Q: A glutamate sits amid the site in question, within reach of two helices of a 71-residue minibinder. The target is a carboxymuconolactone decarboxylase-like domain-containing protein from Actinomycetes.

Target: MFADHTPESAPPAARPAMTATAKKFGRVPSAVARLATSPELLNGFLKLSAIFESTTLTALEREVLIMTVAARNECHLCVAMHTATLTRLSAAPELVAALRAEAPLPEPRLEALRVFVHAVMDTRGEVPAEGLEAFTGAGYTQRNALEVVLGIGTYTLSTFANRLTRAPLDDAFAEHAWHAA

Starting binder: SSPEEELQELKYLVIMIFLKADDPKEKEEAIEYAKQFEKAFERFKKKYPDFSGEELDSVDFFYEVAVSLIQ

A model of the two together, with the target as the first chain:
């Protein structure tokens, strides 16, 4: 249904992003090649990703959020890719395993983040006051709460698109393959 | 200042390029932010020659994407 674009077959506005990812990964990843069907979606996702990476969450907290969204949205490609990123960040194996299993996390601050992400997703934003209080009581700010919303939106976009296009798992991530329980 | 604080400056510049890149009326502004990024990135590499990691690679990647979108 959806095919992998090449830079030559893609709409021209997608070509710069395809070229940049090919430079970084040695080839155009299949997910990017399929997203290139909509340069608006591909370029918009990359812009939102850059903005999300500039938030006041730490790199580890951002990846915990992304994995929580990816597992909840059952995006096998996204879980595999972000397992690789967590590994490059030297995340504890126990943390990675818990994230992939949608299980409680060992560190209380990261668990509070995971719970809040789920609460935002499950209520579609209408988190009860006690849920927000638990998040801020764990040391997060109201700014962080909105940064969580930013991250959920950004990675719902990519997880939905990757599932819709049935993006395959590139060989580079095969060791991190994942399927929802 | 710390390398983490200077990384935040680089991320800010990338975002400014992205914000200006889509509008041809703002093309020269986008190019000016790109010049600022190049200078700041070169200074960063000189100041922290052994610094490496996921965040530095990521800001470099997003810079390449942002510049490539300048209209």
């Amino acid at each position: 249904m959806f095919a992998d674009h090449t830079p030559e077959s893609a709409p021209p506005a997608a070509r710069p992003a395809m070229t940049a990812t090919a430079k970084k990964f040695g080839r155009v990843p299949s997910a990017v090649a399929r997203l290139a069907t909509s340069p608006e979606l591909l370029n918009g996702f990359l812009k939102l990703s850059a903005i999300f990476e500039s938030t006041t969450l730490t790199a580890l907290e951002r990846e915990v959020l992304i994995m929580t969204v990816a597992a909840r949205n059952e995006c096998h490609l996204c879980v595999a890719m972000h397992t690789a990123t967590l590994t490059r960040l030297s995340a504890a194996p126990e943390l990675v395993a818990a994230l992939r299993a949608e299980a409680p996390l060992p560190e209380p601050r990261l668990e509070a983040l995971r719970v809040f992400v789920h609460a935002v997703m499950d209520t579609r934003g209408e988190v009860p006051a006690e849920g927000l209080e638990a998040f801020t009581g764990a040391g997060y700010t109201q700014r962080n709460a909105l940064e969580v919303v930013l991250g959920i939106g950004t990675y719902t976009l990519s997880t939905f698109a990757n599932r819709l296009t049935r993006a395959p798992l590139d060989d580079a991530f095969a060791e991190h393959a994942w399927h929802a329980a | 200042s710390s390398p983490e604080e200077e990384l935040q400056e680089l991320k800010y510049l990338v975002i400014m390029i992205f914000l200006k890149a889509d509008d041809p009326k703002e093309k020269e502004e986008a190019i000016e932010y790109a010049k600022q990024f190049e200078k700041a990135f070169e200074r960063f590499k000189k100041k922290y020659p052994d610094f490496s990691g996921e965040e530095l690679d990521s800001v470099d990647f997003f810079y390449e994407v942002a510049v490539s979108l300048i209209q």

How firm is the evidence?

A: The structures and binding effects are all computed rather than measured, and may be mistaken.

Q: Are the binder changes Ile15Val and Phe62His harmful or helpful to the complex?

A: Helpful, by prediction, so this mutant becomes the reference, the best design so far and the base for further changes. Val15 keeps the contact with target Ile51. Phe62 lies against target Leu46, Ser49, Ala50 and Glu53, whereas His62 touches Ala50 and hydrogen-bonds to Ser49. A polar ring may suit this partly polar patch, though neither change is tested alone.

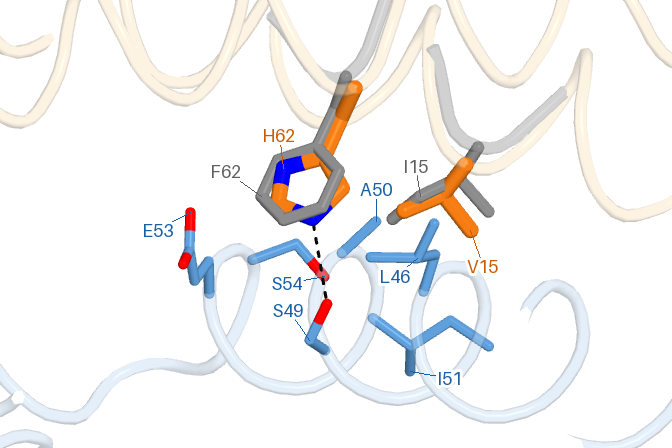
Phe62His and Ile15Val near target Ser49, Ala50 and Ile51, with old side chains gray, new ones orange and target residues blue. The close-ups each come from a single predicted structure, whose polar contacts are dashed; a bond that most other predictions lack is treated as absent in the text.

Q: Is binding preserved, improved or reduced following Gln8Ser, Phe18Glu and Asp22Tyr?

A: Predicted binding is greatly reduced. Ser8 loses the hydrogen bond to target Ser54's backbone, and Glu18 keeps target Lys47 but leaves Ala50. In the loop, Tyr22 replaces a salt bridge to Lys47 with a hydrogen bond. Binder His62 also switches its bond from Ser49 to Glu53, so several causes are possible.

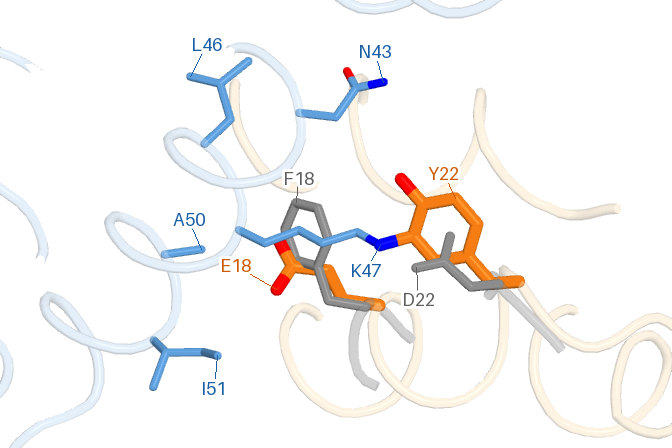
Phe18Glu and Asp22Tyr beside target Lys47 and Ala50.

Q: Following Asp22Gln, Glu54His and Ser68Leu, how does the binder compare with the reference?

A: It is expected to bind comparably, so the reference stays. Salt bridges to target Lys47 and Arg88 go, but His54 still rests against Thr85, Arg88 and Leu89. Binder Asp57 picks up Arg88 and Leu68 reaches target Thr19, perhaps compensating.

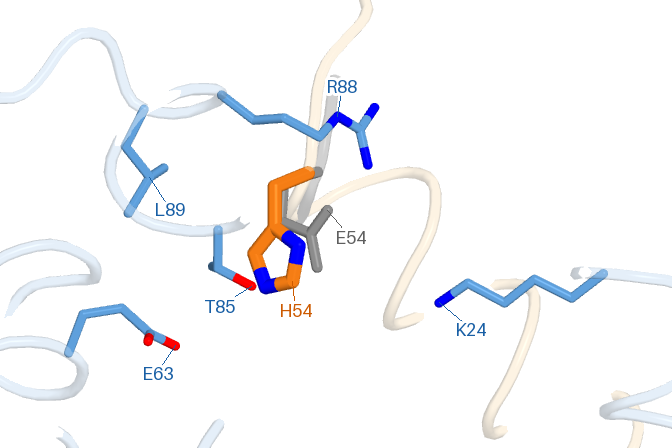
Glu54His beside target Thr85, Arg88 and Leu89.

Q: Should Lys11Asn with Phe18Tyr be avoided?

A: Yes, predicted binding drops. Tyr18 keeps the ring's contacts with target Lys47 and Ala50, but the shorter Asn11 loses the hydrogen bond to target Glu53's backbone. Binder Glu55 and His62 also lose their bonds to Arg62 and Ser49, respectively.

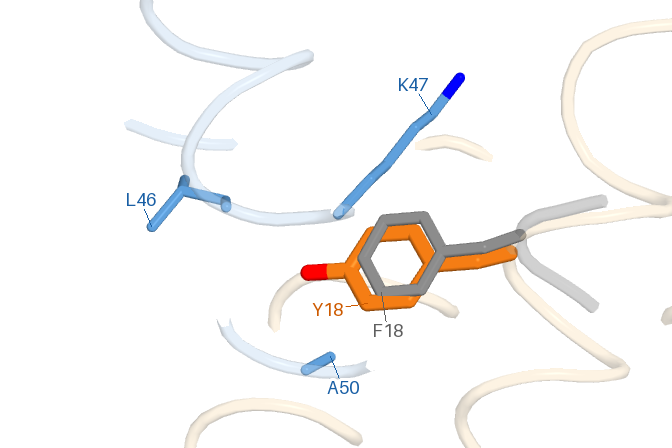
Phe18Tyr beside target Leu46, Lys47 and Ala50.

Q: Do Glu64Leu and Leu69Tyr harm or help?

A: Neither; the prediction is roughly neutral, and they are not kept. Leu64 trades a salt bridge with target Lys23 for contact with Lys24, while Tyr69 adds a hydrogen bond to target Asn43 and touches Ala17. Gains and losses may cancel.

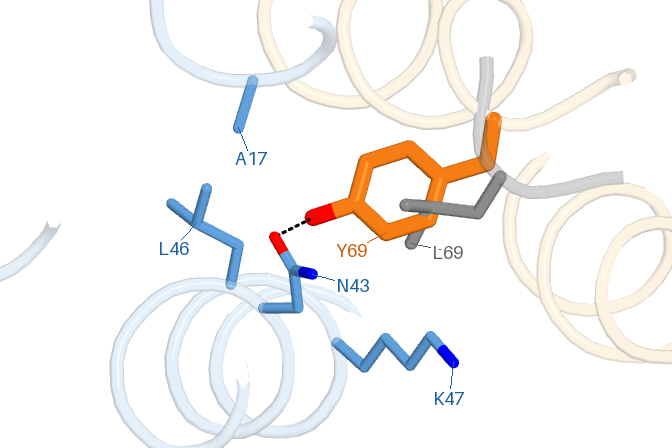
Leu69Tyr beside target Ala17 and Asn43.

Q: What happens to binding following Lys11Arg and Phe61Trp?

A: It improves in the model, making this the new reference. On the third helix, Trp61 keeps target Thr21, Lys24 and Leu46, exchanges Ala20 for Phe25, and hydrogen-bonds to Thr21. Arg11 loses the bond to target Glu53's backbone, while binder Asp60 gains a salt bridge to Lys24. The larger ring with its NH donor plausibly helps, but its share is not isolated.

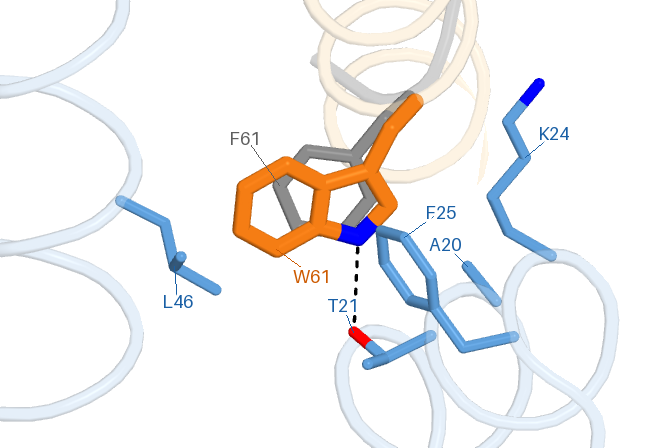
Phe61Trp among target Thr21, Lys24, Phe25 and Leu46.

Q: How does a mutant with Phe18Glu and His62Glu compare?

A: It is predicted to bind far worse than the reference. Glu18 gives up target Leu46 and Ala50, and Glu62 loses the hydrogen bond to Ser49. Binder Ser58 and Trp61 lose their hydrogen bonds too. Carboxylates probably make poor substitutes for rings over this largely uncharged patch.

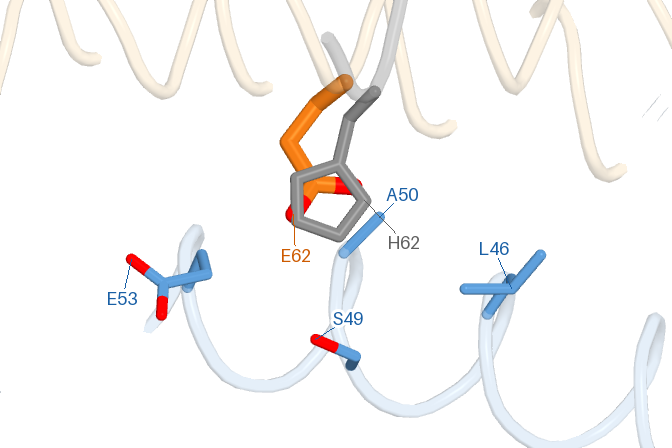
His62Glu near target Ser49, Ala50 and Glu53.

Q: Should Gln8Met with Ser58Asn be avoided?

A: Yes, computed binding falls sharply. Gln8 hydrogen-bonds to the backbone of target Ser54 and Thr55, whereas methionine, lacking a side-chain donor, merely touches Ser54. Asn58 retains the bond to target Glu53. That points toward the lost glutamine, without clearing Asn58.

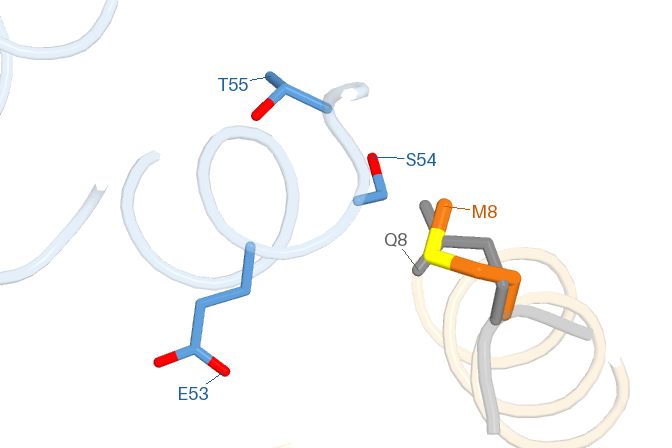
Gln8Met beside target Ser54 and Thr55.

Q: Are Glu55Lys and Asp60Ala harmful or helpful?

A: Roughly neutral, as modelled, so the reference stands. Ala60 gives up the salt bridge to target Lys24, while Lys55 keeps target Ala59 and adds Leu89. New contacts from binder Arg11 and His62 to Glu53 may offset the loss.

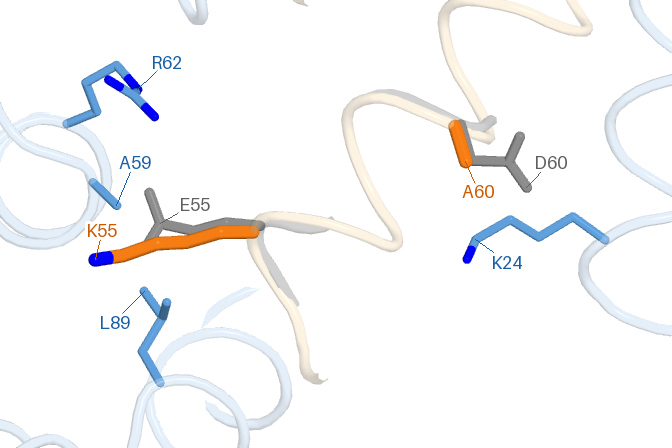
Glu55Lys and Asp60Ala with target Lys24, Ala59 and Leu89.

Q: Is binding preserved, improved or reduced with Leu19Asp, Ser52Asn and Glu54Gln?

A: Improved, by prediction, and all three enter the reference. Loop position 52, previously without a lasting contact, now hydrogen-bonds to target Arg88's backbone and touches Leu89. Gln54 holds Arg88 by a hydrogen bond in place of a salt bridge. Asp19 only grazes target Lys47, which loses its pairing with binder Asp22, while binder Asp57 gains one with Lys24. The new loop anchor is a plausible contributor.

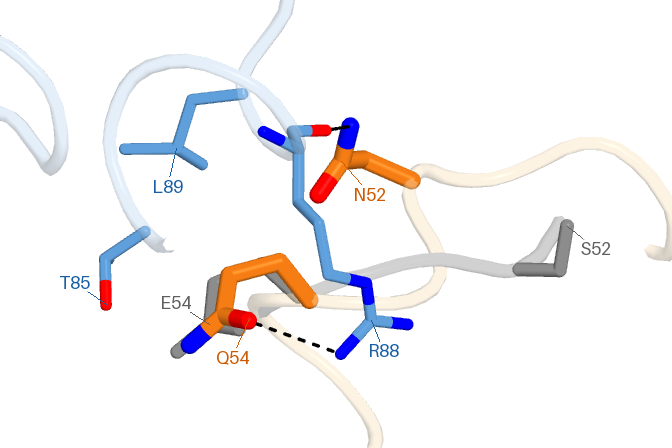
Glu54Gln and Ser52Asn beside target Thr85, Arg88 and Leu89.

Q: Following Asp60Glu and Glu64Leu, how does the binder compare?

A: Its expected binding is similar, leaving the reference unchanged. Glu60 preserves the salt bridge to target Lys24. Position 64 goes from brushing target Ala20 to leaning on Lys24, without evident benefit.

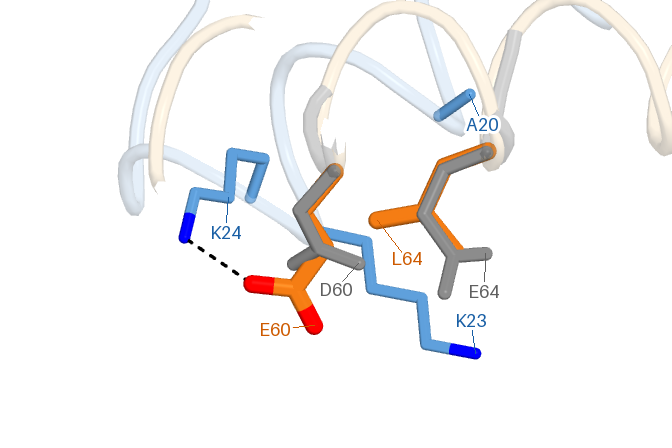
Asp60Glu and Glu64Leu near target Ala20 and Lys24.

Q: Is Glu55Ile with Asp60Val a pair to avoid?

A: Yes, modelled binding drops. Ile55 keeps target Ala59 and Leu89, and Val60 touches Lys24 without the salt bridge. Since the Ala60 mutant tolerates losing that bridge, the cause may lie partly elsewhere: binder Gln8, Arg11 and Asn52 lose contacts with Thr55, Glu53 and Leu89, respectively.

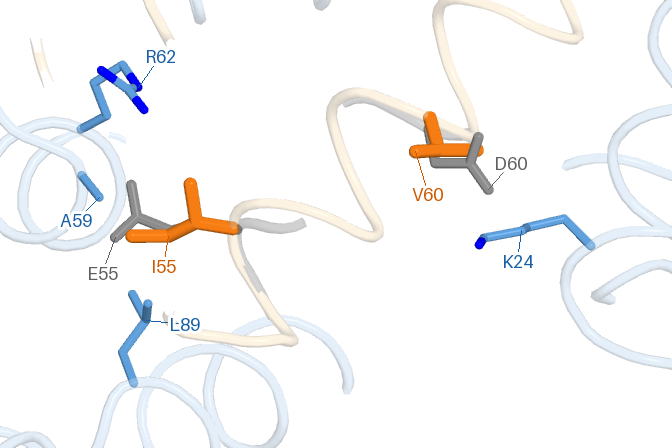
Glu55Ile and Asp60Val with target Lys24, Ala59 and Leu89.

Q: Do Arg43Asn and Asp60Glu harm or help the complex?

A: Neither, according to the prediction, and they are not carried forward. Binder position 43, on the second helix, makes no lasting target contact either way, and Glu60 again pairs with target Lys24.

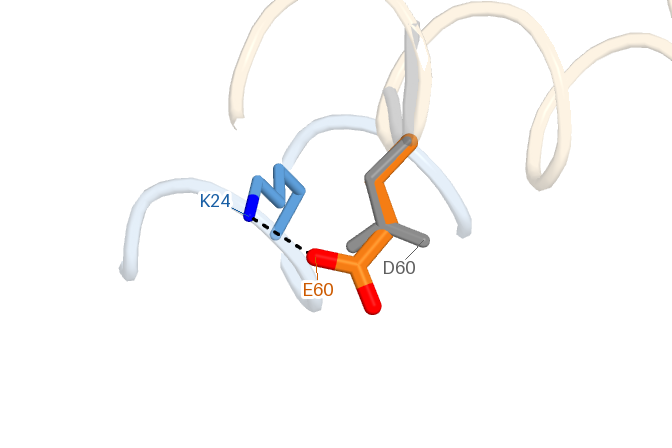
Asp60Glu beside target Lys24.

Q: How does binding respond to Phe18Asn and His62Asp?

A: It is greatly reduced in the model. Asn18 loses target Leu46 and Ala50. Asp62 loses the Ser49 hydrogen bond and puts a negative charge near target Glu53. Lost nonpolar contact and repulsion could both contribute.

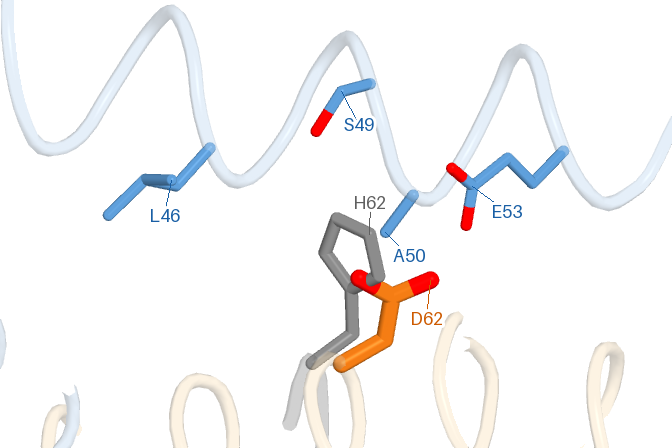
His62Asp near target Ser49, Ala50 and Glu53.

Q: With Gly53Gln, Ser58Lys and Trp61Met, how does the mutant compare?

A: It is predicted to bind worse than the reference. Met61 keeps only target Lys24, losing Thr21, Phe25 and Leu46. Lys58 replaces a hydrogen bond with salt bridges to target Glu53 and Glu63, and binder position 53 still only skims Arg88. The missing ring may outweigh the new charge pairs.

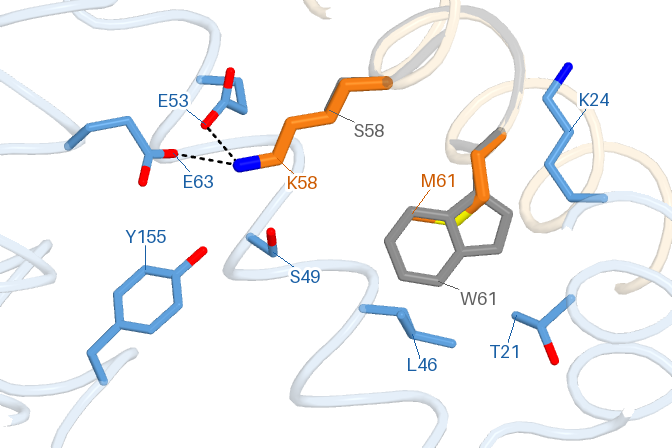
Trp61Met and Ser58Lys with target Thr21, Lys24, Glu53 and Glu63.

Q: Should Phe18Glu with Asp60Asn be avoided?

A: Yes, predicted binding drops steeply. Glu18 again loses target Leu46 and Ala50, and binder Asn60 and Asp57 both release Lys24. Binder Asp22 regains its salt bridge to Lys47, apparently too little to compensate.

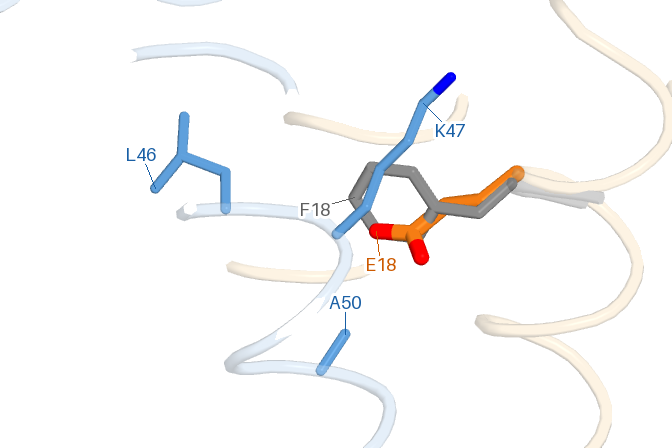
Phe18Glu beside target Leu46, Lys47 and Ala50.

Q: Which design is best overall?

A: The one carrying Lys11Arg, Ile15Val, Leu19Asp, Ser52Asn, Glu54Gln, Phe61Trp and Phe62His. It is predicted to bind far better than the start, with a confidently modelled interface.

Final binder: SSPEEELQELRYLVVMIFDKADDPKEKEEAIEYAKQFEKAFERFKKKYPDFNGQELDSVDWHYEVAVSLIQ

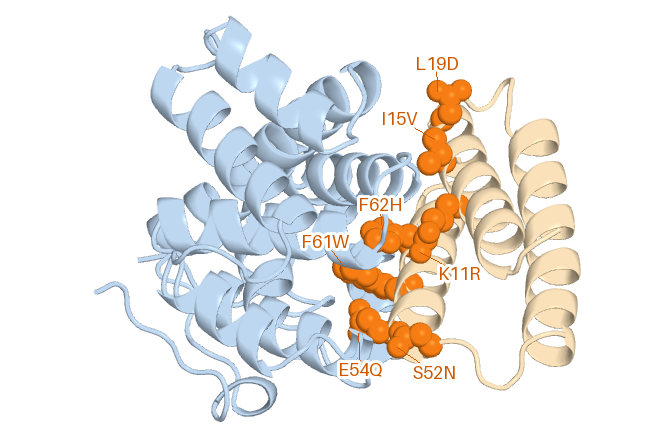
The final complex, with the target pale blue, the binder pale orange and side chains that differ from the start as orange spheres.

Q: What does this target want from a binder?

A: Because the changes come in groups, each position's role is an inference. The predictions favor rings at the binder's core contacts: Phe18 over target Leu46, Lys47 and Ala50, Trp61 against Phe25 and bonded to Thr21, and His62 bonded to Ser49. Around these they favor amides, with binder Gln8 holding the backbone of Ser54 and Thr55, and binder Asn52 and Gln54 holding Arg88. Binder position 60 accepts either acid opposite target Lys24, and position 64 tolerates leucine.

The predictions disfavor mutants that put glutamate or asparagine at binder position 18, place an acid at 62 near target Glu53, remove the amide at 8, or replace the ring at 61 with methionine.